# Reading side-chain changes in a minibinder against a Nostoc DUF6888 protein

An arginine on a target helix, within reach of several binder side chains at once, is the landmark of this site on the DUF6888 domain-containing protein from Nostoc. Nearby lie a hydrophobic patch and a strand edge.

Target sequence: MQPLSIVCCLKKCDRNSHTIKYEVKLEPTPEQLRSFYRMSVRMSNLLRPINLVRMDERTKRIVMLVGDTIEIEIYPNGEVVTK

Starting 94-residue minibinder: SSEAEVRAVRRLIVAAYEEAGTLTPDTRRFAAEIAEIIANALAFGEDRQRTEIGGRTFGVRIERDDDGEPVFVLLDANGREIRRMSAADAARDQ

Modelled complex:
């Protein structure tokens, strides 16, 4: 039985850039982290459950699902949009 | 934020749904939830809040009138004023 990840590593240093093609960097910006903290505290103060938090790989937005109906998006520049 | 402030913001969110052509009984209920979040953020000193309704971006900001009373302003995506509602007027309507 062979682990699937080993095949990518066997490309072996031929170019570190090629290895990067298999990993997507999903690091929030400092502005996004500040907005996420502030919104999380706000939802807690309003007793609203945060039911999901994820990063959208395509848009780089943080998505927060609050209760059953509310979606909050946090843009890379830290802007918050409630929908 | 006070009940009057939340009602003022809710009326603006309903107006945004009307502007986008998506107001229904369900979205009127969503407007109440959105308004609570937005009014709270504005009461805690944030300059403005954005909401997306019907694929369109709106903003809500708070101003103070000459008496110091809060007035909420609904903005389009370009920052132009669409509607305004004071907390005092929202309180009088009910």
């Amino acid at each position: 039985m062979q682990p699937l990840s080993i095949v990518c590593c066997l490309k072996k240093c031929d170019r570190n850039s090629h290895t990067i093609k298999y990993e997507v960097k999903l690091e929030p910006t400092p502005e996004q982290l500040r907005s996420f903290y502030r919104m999380s505290v706000r939802m807690s103060n309003l007793l609203r459950p945060i039911n999901l938090v994820r990063m959208d790989e395509r848009t780089k937005r943080i998505v927060m699902l609050v209760g059953d109906t509310i979606e909050i998006e946090i843009y890379p520049n830290g802007e918050v949009v409630t929908k | 934020s006070s009940e009057a402030e939340v009602r003022a913001v809710r009326r603006l969110i309903v107006a945004a749904y009307e502007e986008a052509g998506t107001l229904t009984p369900d979205t009127r209920r969503f407007a109440a939830e959105i308004a609570e979040i937005i009014a709270n953020a504005l009461a805690f000193g944030e300059d403005r809040q954005r909401t997306e309704i019907g694929g369109r971006t709106f903003g809500v900001r708070i101003e103070r009138d000459d008496d110091g009373e809060p007035v909420f302003v609904l903005l389009d995506a370009n920052g132009r004023e669409i509607r305004r509602m004071s907390a005092a007027d929202a309180a009088r309507d009910q």

That arginine is target Arg42. The binder's second helix runs past it and target Met43 and Ile70, while its first strand pairs with the target backbone at Thr82. All structures and binding outcomes here are computed, with no measurements behind them. Every change is in the binder, and each mutant is compared with the baseline, the best design so far.

## p.Phe30Arg and p.Asn40Ala

On the binder's second helix, Phe30 rests against target Thr69, while Asn40 hydrogen-bonds to target Arg42 and touches Leu46. The pair gives a predicted gain and becomes the baseline. Arg30 hydrogen-bonds to the backbone of target Thr69 and Lys83, and Ala40 keeps its neighbours without the hydrogen bond. The backbone links may help, but neither change is tested alone.

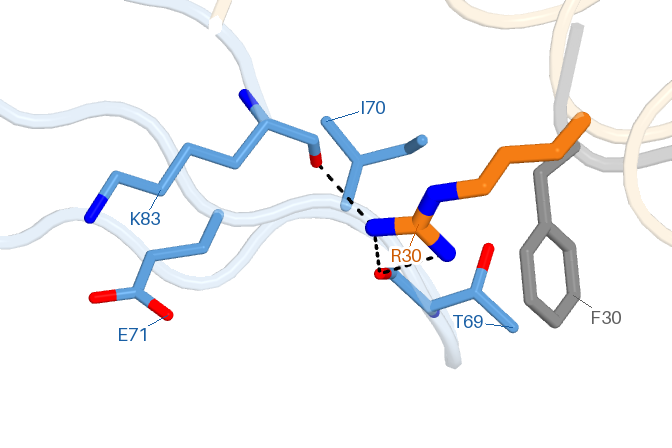
p.Phe30Arg near target Thr69, Ile70 and Lys83, with the old side chain gray, the new one orange and target residues blue. Here and below, any dashes link polar atoms that lie close in one sampled model; the text follows the consensus of the predictions, so the two can differ.

## p.Ile37Leu

Binder Ile37, on the same helix, sits against target Met43. Predicted binding is weaker with leucine, so isoleucine stays. Leu37 reaches target Ile70 as well as Met43. With size and hydrophobicity essentially unchanged, branching probably matters.

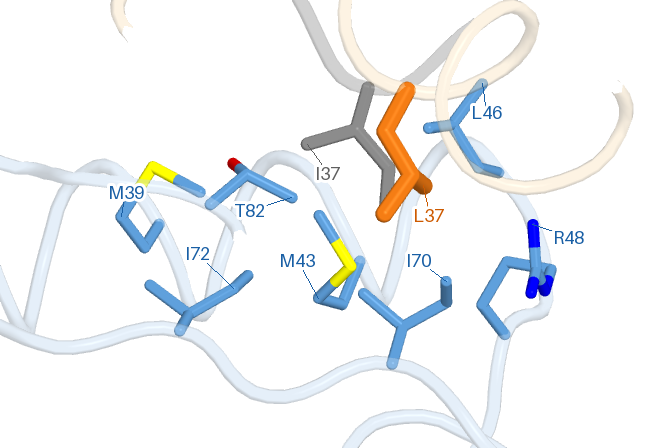
p.Ile37Leu among target Met43, Leu46 and Ile70.

## p.Gln49Leu and p.Thr51Ile

In the binder's first strand, Gln49 has no lasting target contact and Thr51 hydrogen-bonds to the backbone of target Thr82. This mutant ranks far lower and is dropped. Leu49 meets target Val80, but Ile51 only grazes the target strand. Losing the threonine hydroxyl is a plausible cause, though the two changes cannot be separated.

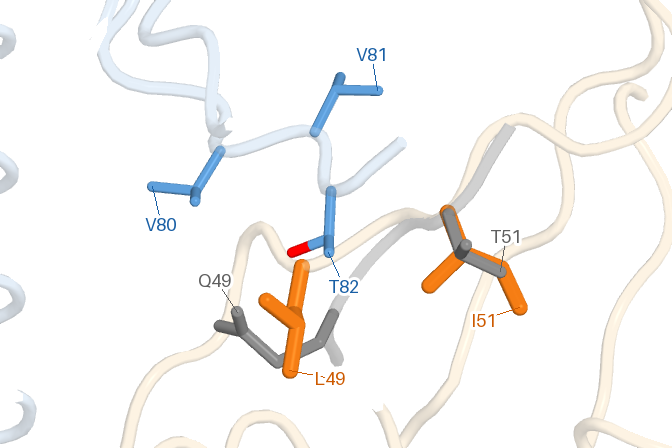
p.Gln49Leu and p.Thr51Ile beside target Val80, Val81 and Thr82.

## p.Gly59Tyr

Gly59, in the binder's second strand, makes no consistent contact with the target. Tyrosine is predicted to be beneficial and is carried forward. It only brushes target Glu79, although binder Arg50 now lies against that residue. Direct contacts explain little; tyrosine may steady the sheet, since it suits strands better than glycine does.

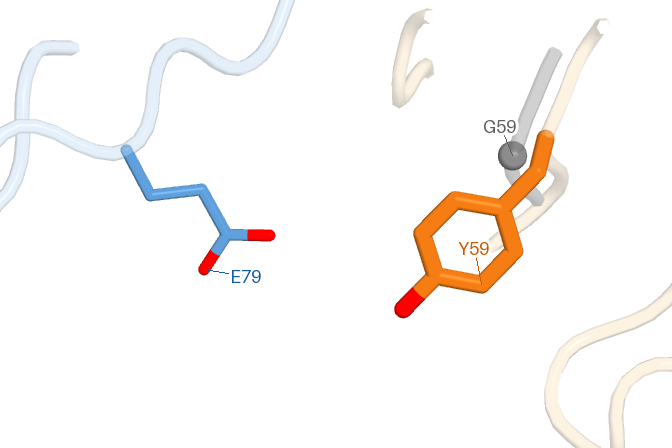
p.Gly59Tyr with target Glu79.

## p.Glu52Ile

Binder Glu52 pairs its backbone with target Thr82 and forms a salt bridge with target Lys83. The result is a predicted loss, leaving the baseline unchanged. Ile52 preserves the strand pairing and touches target Val81 and Lys83, which apparently does not repay the missing charge pair.

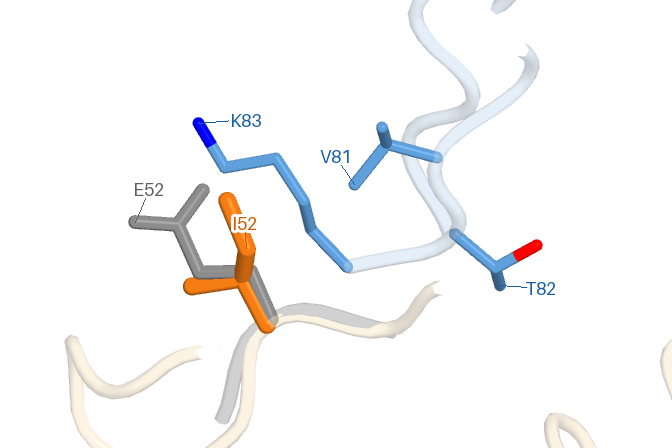
p.Glu52Ile alongside target Val81, Thr82 and Lys83.

## p.Ile37Met

Here a longer, unbranched side chain replaces binder Ile37 against target Met43. Predicted binding is much weaker, and the change is discarded. Met37 extends to target Val66 and Ile70, while binder Glu33 loses its salt bridge to target Arg48. The extra reach may disturb how the helix sits.

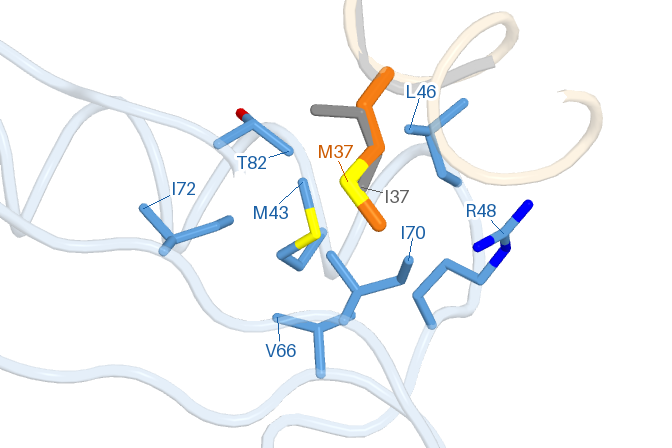
p.Ile37Met among target Met43, Arg48, Val66 and Ile70.

## p.Ile34Leu

From the binder helix, Ile34 contacts target Ile70 and Thr82. Leucine brings a large predicted loss and is not kept. It touches the same residues, so the contacts do not explain the drop; a close shape requirement is one possibility.

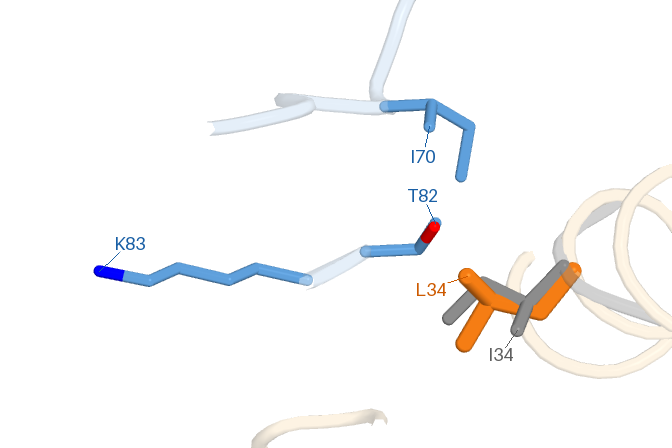
p.Ile34Leu next to target Ile70 and Thr82.

## p.Glu46Gln and p.Arg50Asn

Binder loop residue Glu46 forms salt bridges with target Arg38 and Arg42, and binder strand residue Arg50 does so with target Glu79. Neutralizing both is predicted to be strongly deleterious, so the baseline stands. Gln46 scarcely reaches the arginines, while Asn50 hydrogen-bonds to target Glu79 and keeps the backbone pairing. Lost charge pairing is the likely cost, but this mutant cannot apportion it.

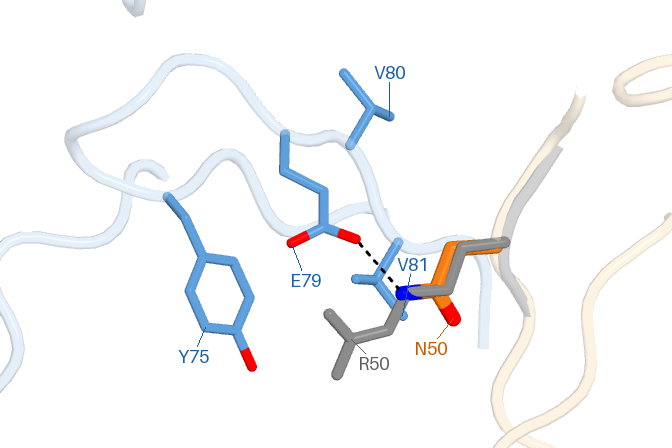
p.Arg50Asn near target Glu79 and Val81.

## p.Phe44Asp

Phe44, late in the binder's second helix, only skims target Arg42 and Asn45. Aspartate gives a large predicted gain and joins the baseline. Asp44 forms a salt bridge with target Arg42. A carboxylate probably suits this positively charged surface better than an underused aromatic ring.

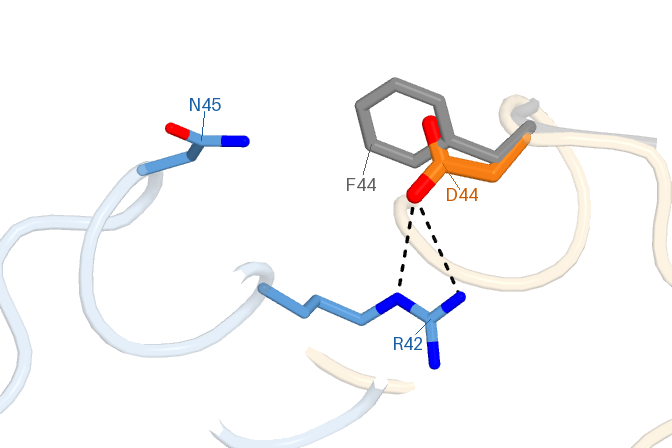
p.Phe44Asp beside target Arg42 and Asn45.

## p.Ile34Phe

An aromatic ring replaces binder Ile34 where it meets target Ile70 and Thr82. The mutant ranks far lower and is set aside. Phe34 retains both contacts and adds target Lys83. As with leucine, hydrophobicity seems insufficient without isoleucine's shape.

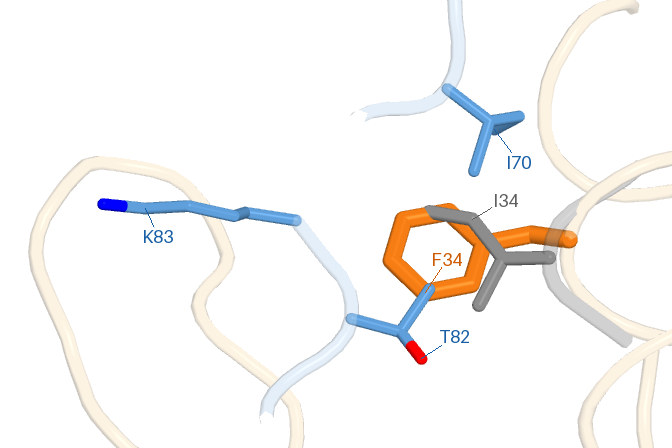
p.Ile34Phe with target Ile70, Thr82 and Lys83.

## p.Glu46Trp

Binder Glu46, the partner of target Arg38 and Arg42, now changes alone. Predicted binding is weaker, so glutamate remains. Trp46 spreads over target Ser35, Arg38, Met39 and Val80, but the broader contact appears to be worth less than the salt bridges it replaces.

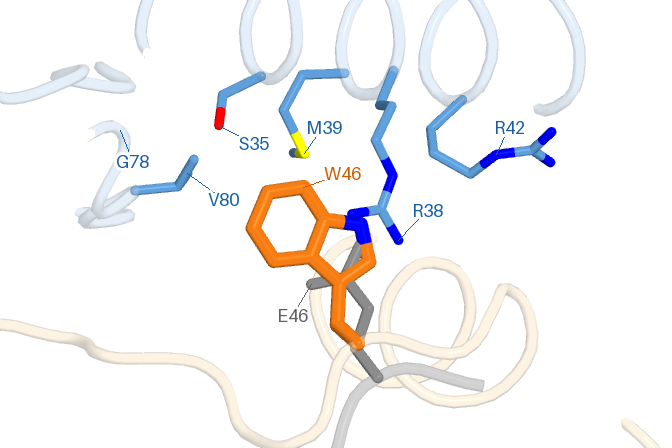
p.Glu46Trp among target Ser35, Arg38, Met39, Arg42 and Val80.

## p.Arg30Thr

Binder Arg30 hydrogen-bonds to the backbone of target Thr69 and Lys83. Threonine is predicted to be neutral, and the baseline keeps arginine. Thr30 makes only glancing contact, while binder Glu33 regains a hydrogen bond to target Thr69. Either that compensates, or the arginine's bonds contribute little.

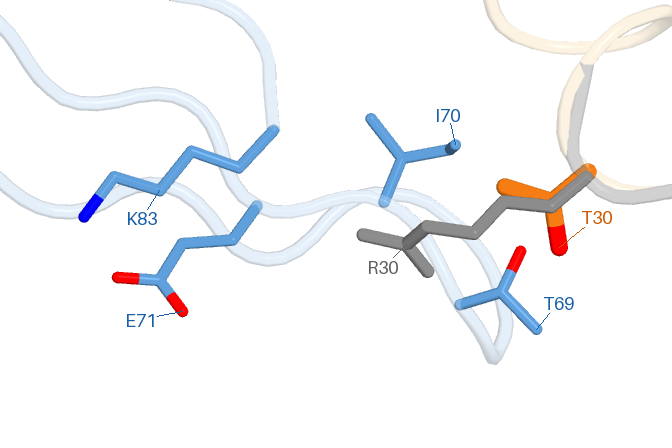
p.Arg30Thr near target Thr69, Ile70 and Lys83.

## p.Arg50Ile

Binder Arg50 lies along target Val81 and Glu79, pairing with the latter's charge. With isoleucine the design ranks about the same, and the baseline holds. Ile50 loses the salt bridge but retains the packing and the backbone bond to target Thr82. That bridge looks dispensable, which hints that losing Glu46 mattered in the earlier double mutant.

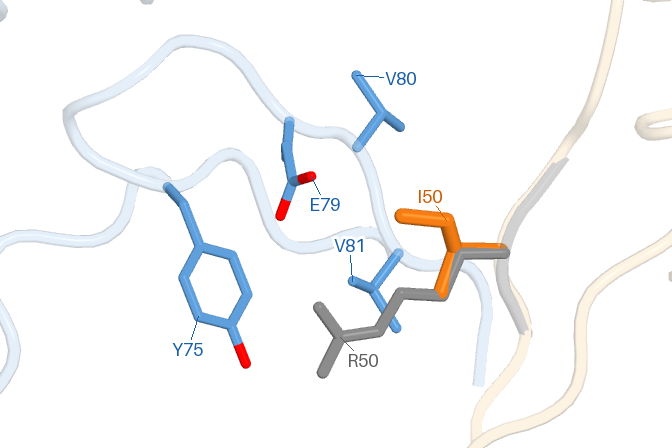
p.Arg50Ile beside target Glu79 and Val81.

## p.Ile37Val

This change trims a carbon from binder Ile37, the neighbour of target Met43. It is predicted to be deleterious and is not adopted. Val37 still touches that methionine and shares isoleucine's branching near the backbone, but probably fills the space less completely.

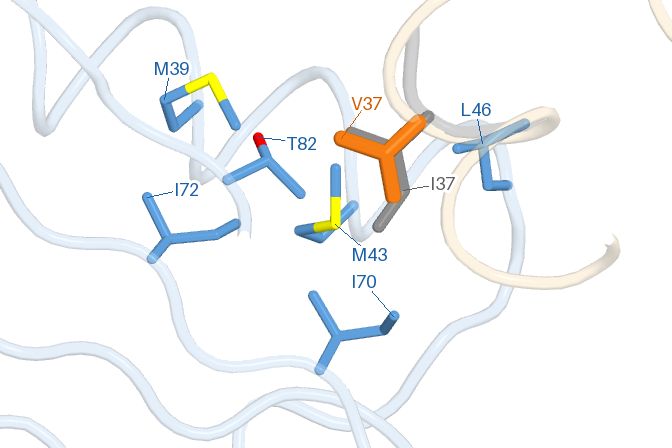
p.Ile37Val among target Met39, Met43 and Ile70.

## p.Arg50Lys

Lysine replaces binder Arg50 opposite target Glu79 and Val81. Predicted binding is essentially unchanged, and arginine stays. Lys50 reproduces the salt bridge, packing and backbone bond, consistent with a tolerant position.

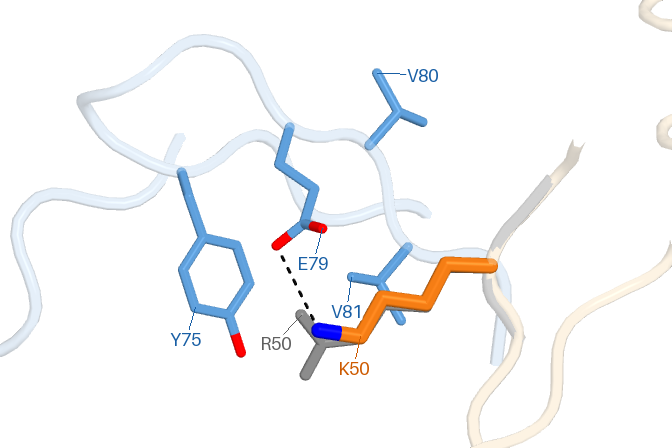
p.Arg50Lys with target Tyr75, Glu79 and Val81.

## p.Glu33Asp

In the baseline, binder helix residue Glu33 leans on target Ile70. Shortening it yields neither a predicted gain nor a loss, so glutamate is retained. Asp33 keeps that contact and adds a salt bridge to target Arg48. The bridge may add little because binder Glu36 already pairs with this arginine.

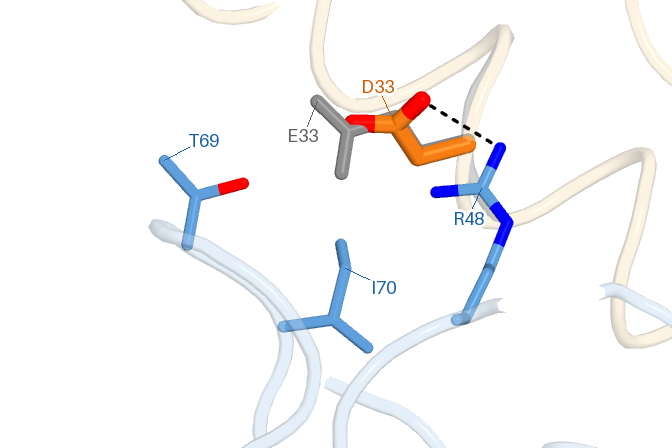
p.Glu33Asp near target Arg48, Thr69 and Ile70.

## p.Ala41Trp

Ala41 places a methyl group from the binder helix against target Arg42. A large predicted loss follows with tryptophan, and alanine stays. Trp41 contacts target Arg38, Met39, Arg42 and Val80. Binder Glu46 loses its bridge to target Arg42, although Asp44 gains one to target Arg38. The ring likely crowds this charged cluster.

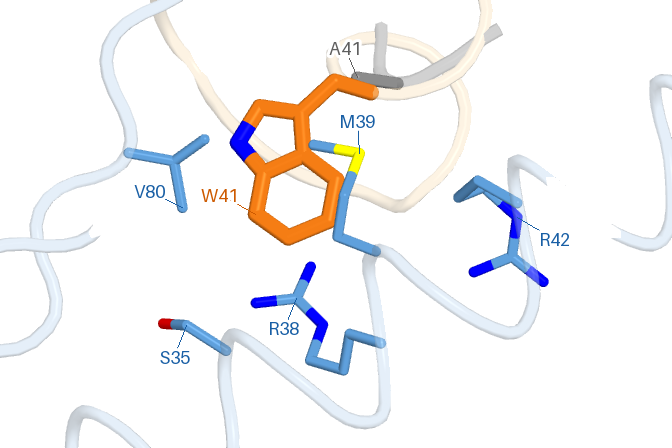
p.Ala41Trp among target Arg38, Met39, Arg42 and Val80.

## p.Ile37Asp

A carboxylate takes the place of binder Ile37 beside target Met43. This mutant ranks far lower and is left behind. Asp37 gives up the methionine for a salt bridge with target Arg48, and binder Glu36 loses its own bridge there. Hydrophobic packing is apparently sacrificed merely to swap one charge pair for another.

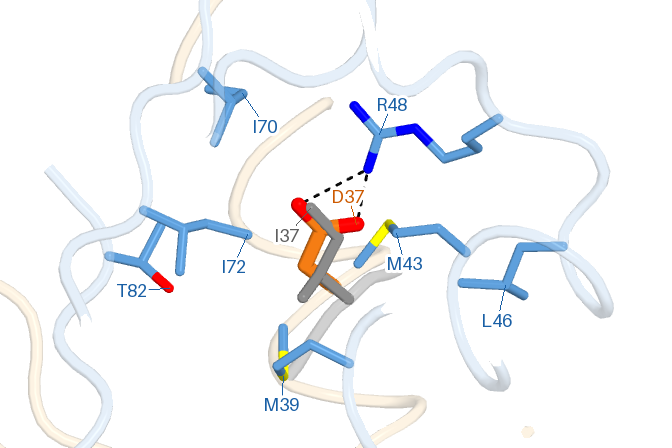
p.Ile37Asp near target Met43, Leu46 and Arg48.

## What the predictions favor

The best design carries p.Phe30Arg, p.Asn40Ala, p.Phe44Asp and p.Gly59Tyr, and its predicted binding is much stronger than the start's, with a confidently modelled interface.

Final sequence: SSEAEVRAVRRLIVAAYEEAGTLTPDTRRRAAEIAEIIAAALADGEDRQRTEIGGRTFYVRIERDDDGEPVFVLLDANGREIRRMSAADAARDQ

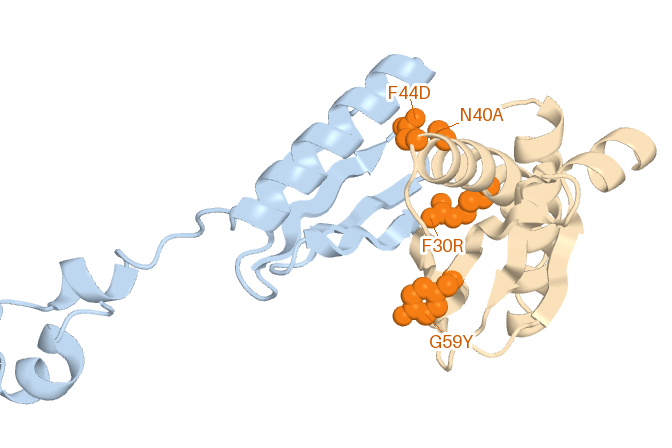
The whole final complex, with the target pale blue, the binder pale orange and side chains that differ from the start as orange spheres.

The predictions favor isoleucine at binder positions 34 and 37, against target Ile70, Thr82 and Met43. Every replacement tried there ranks lower, even leucine. Around target Arg38 and Arg42 they favor acidic side chains at binder positions 44 and 46, with a small residue at 41.

Along the target strand, the preferred binder keeps its backbone pairing with Thr82 and offers Glu52 to target Lys83. Binder Thr51 is probably worth preserving, though it changes only alongside Gln49, and tyrosine outranks glycine at 59. Binder positions 30, 33 and 50 tolerate the single changes tried.

The predictions argue against putting charge into the hydrophobic patch, crowding the arginines with bulky rings, or trading the salt bridges at binder positions 46 and 52 for hydrophobic contact. On this target, matching shape and charge appears to count for more than touching additional residues.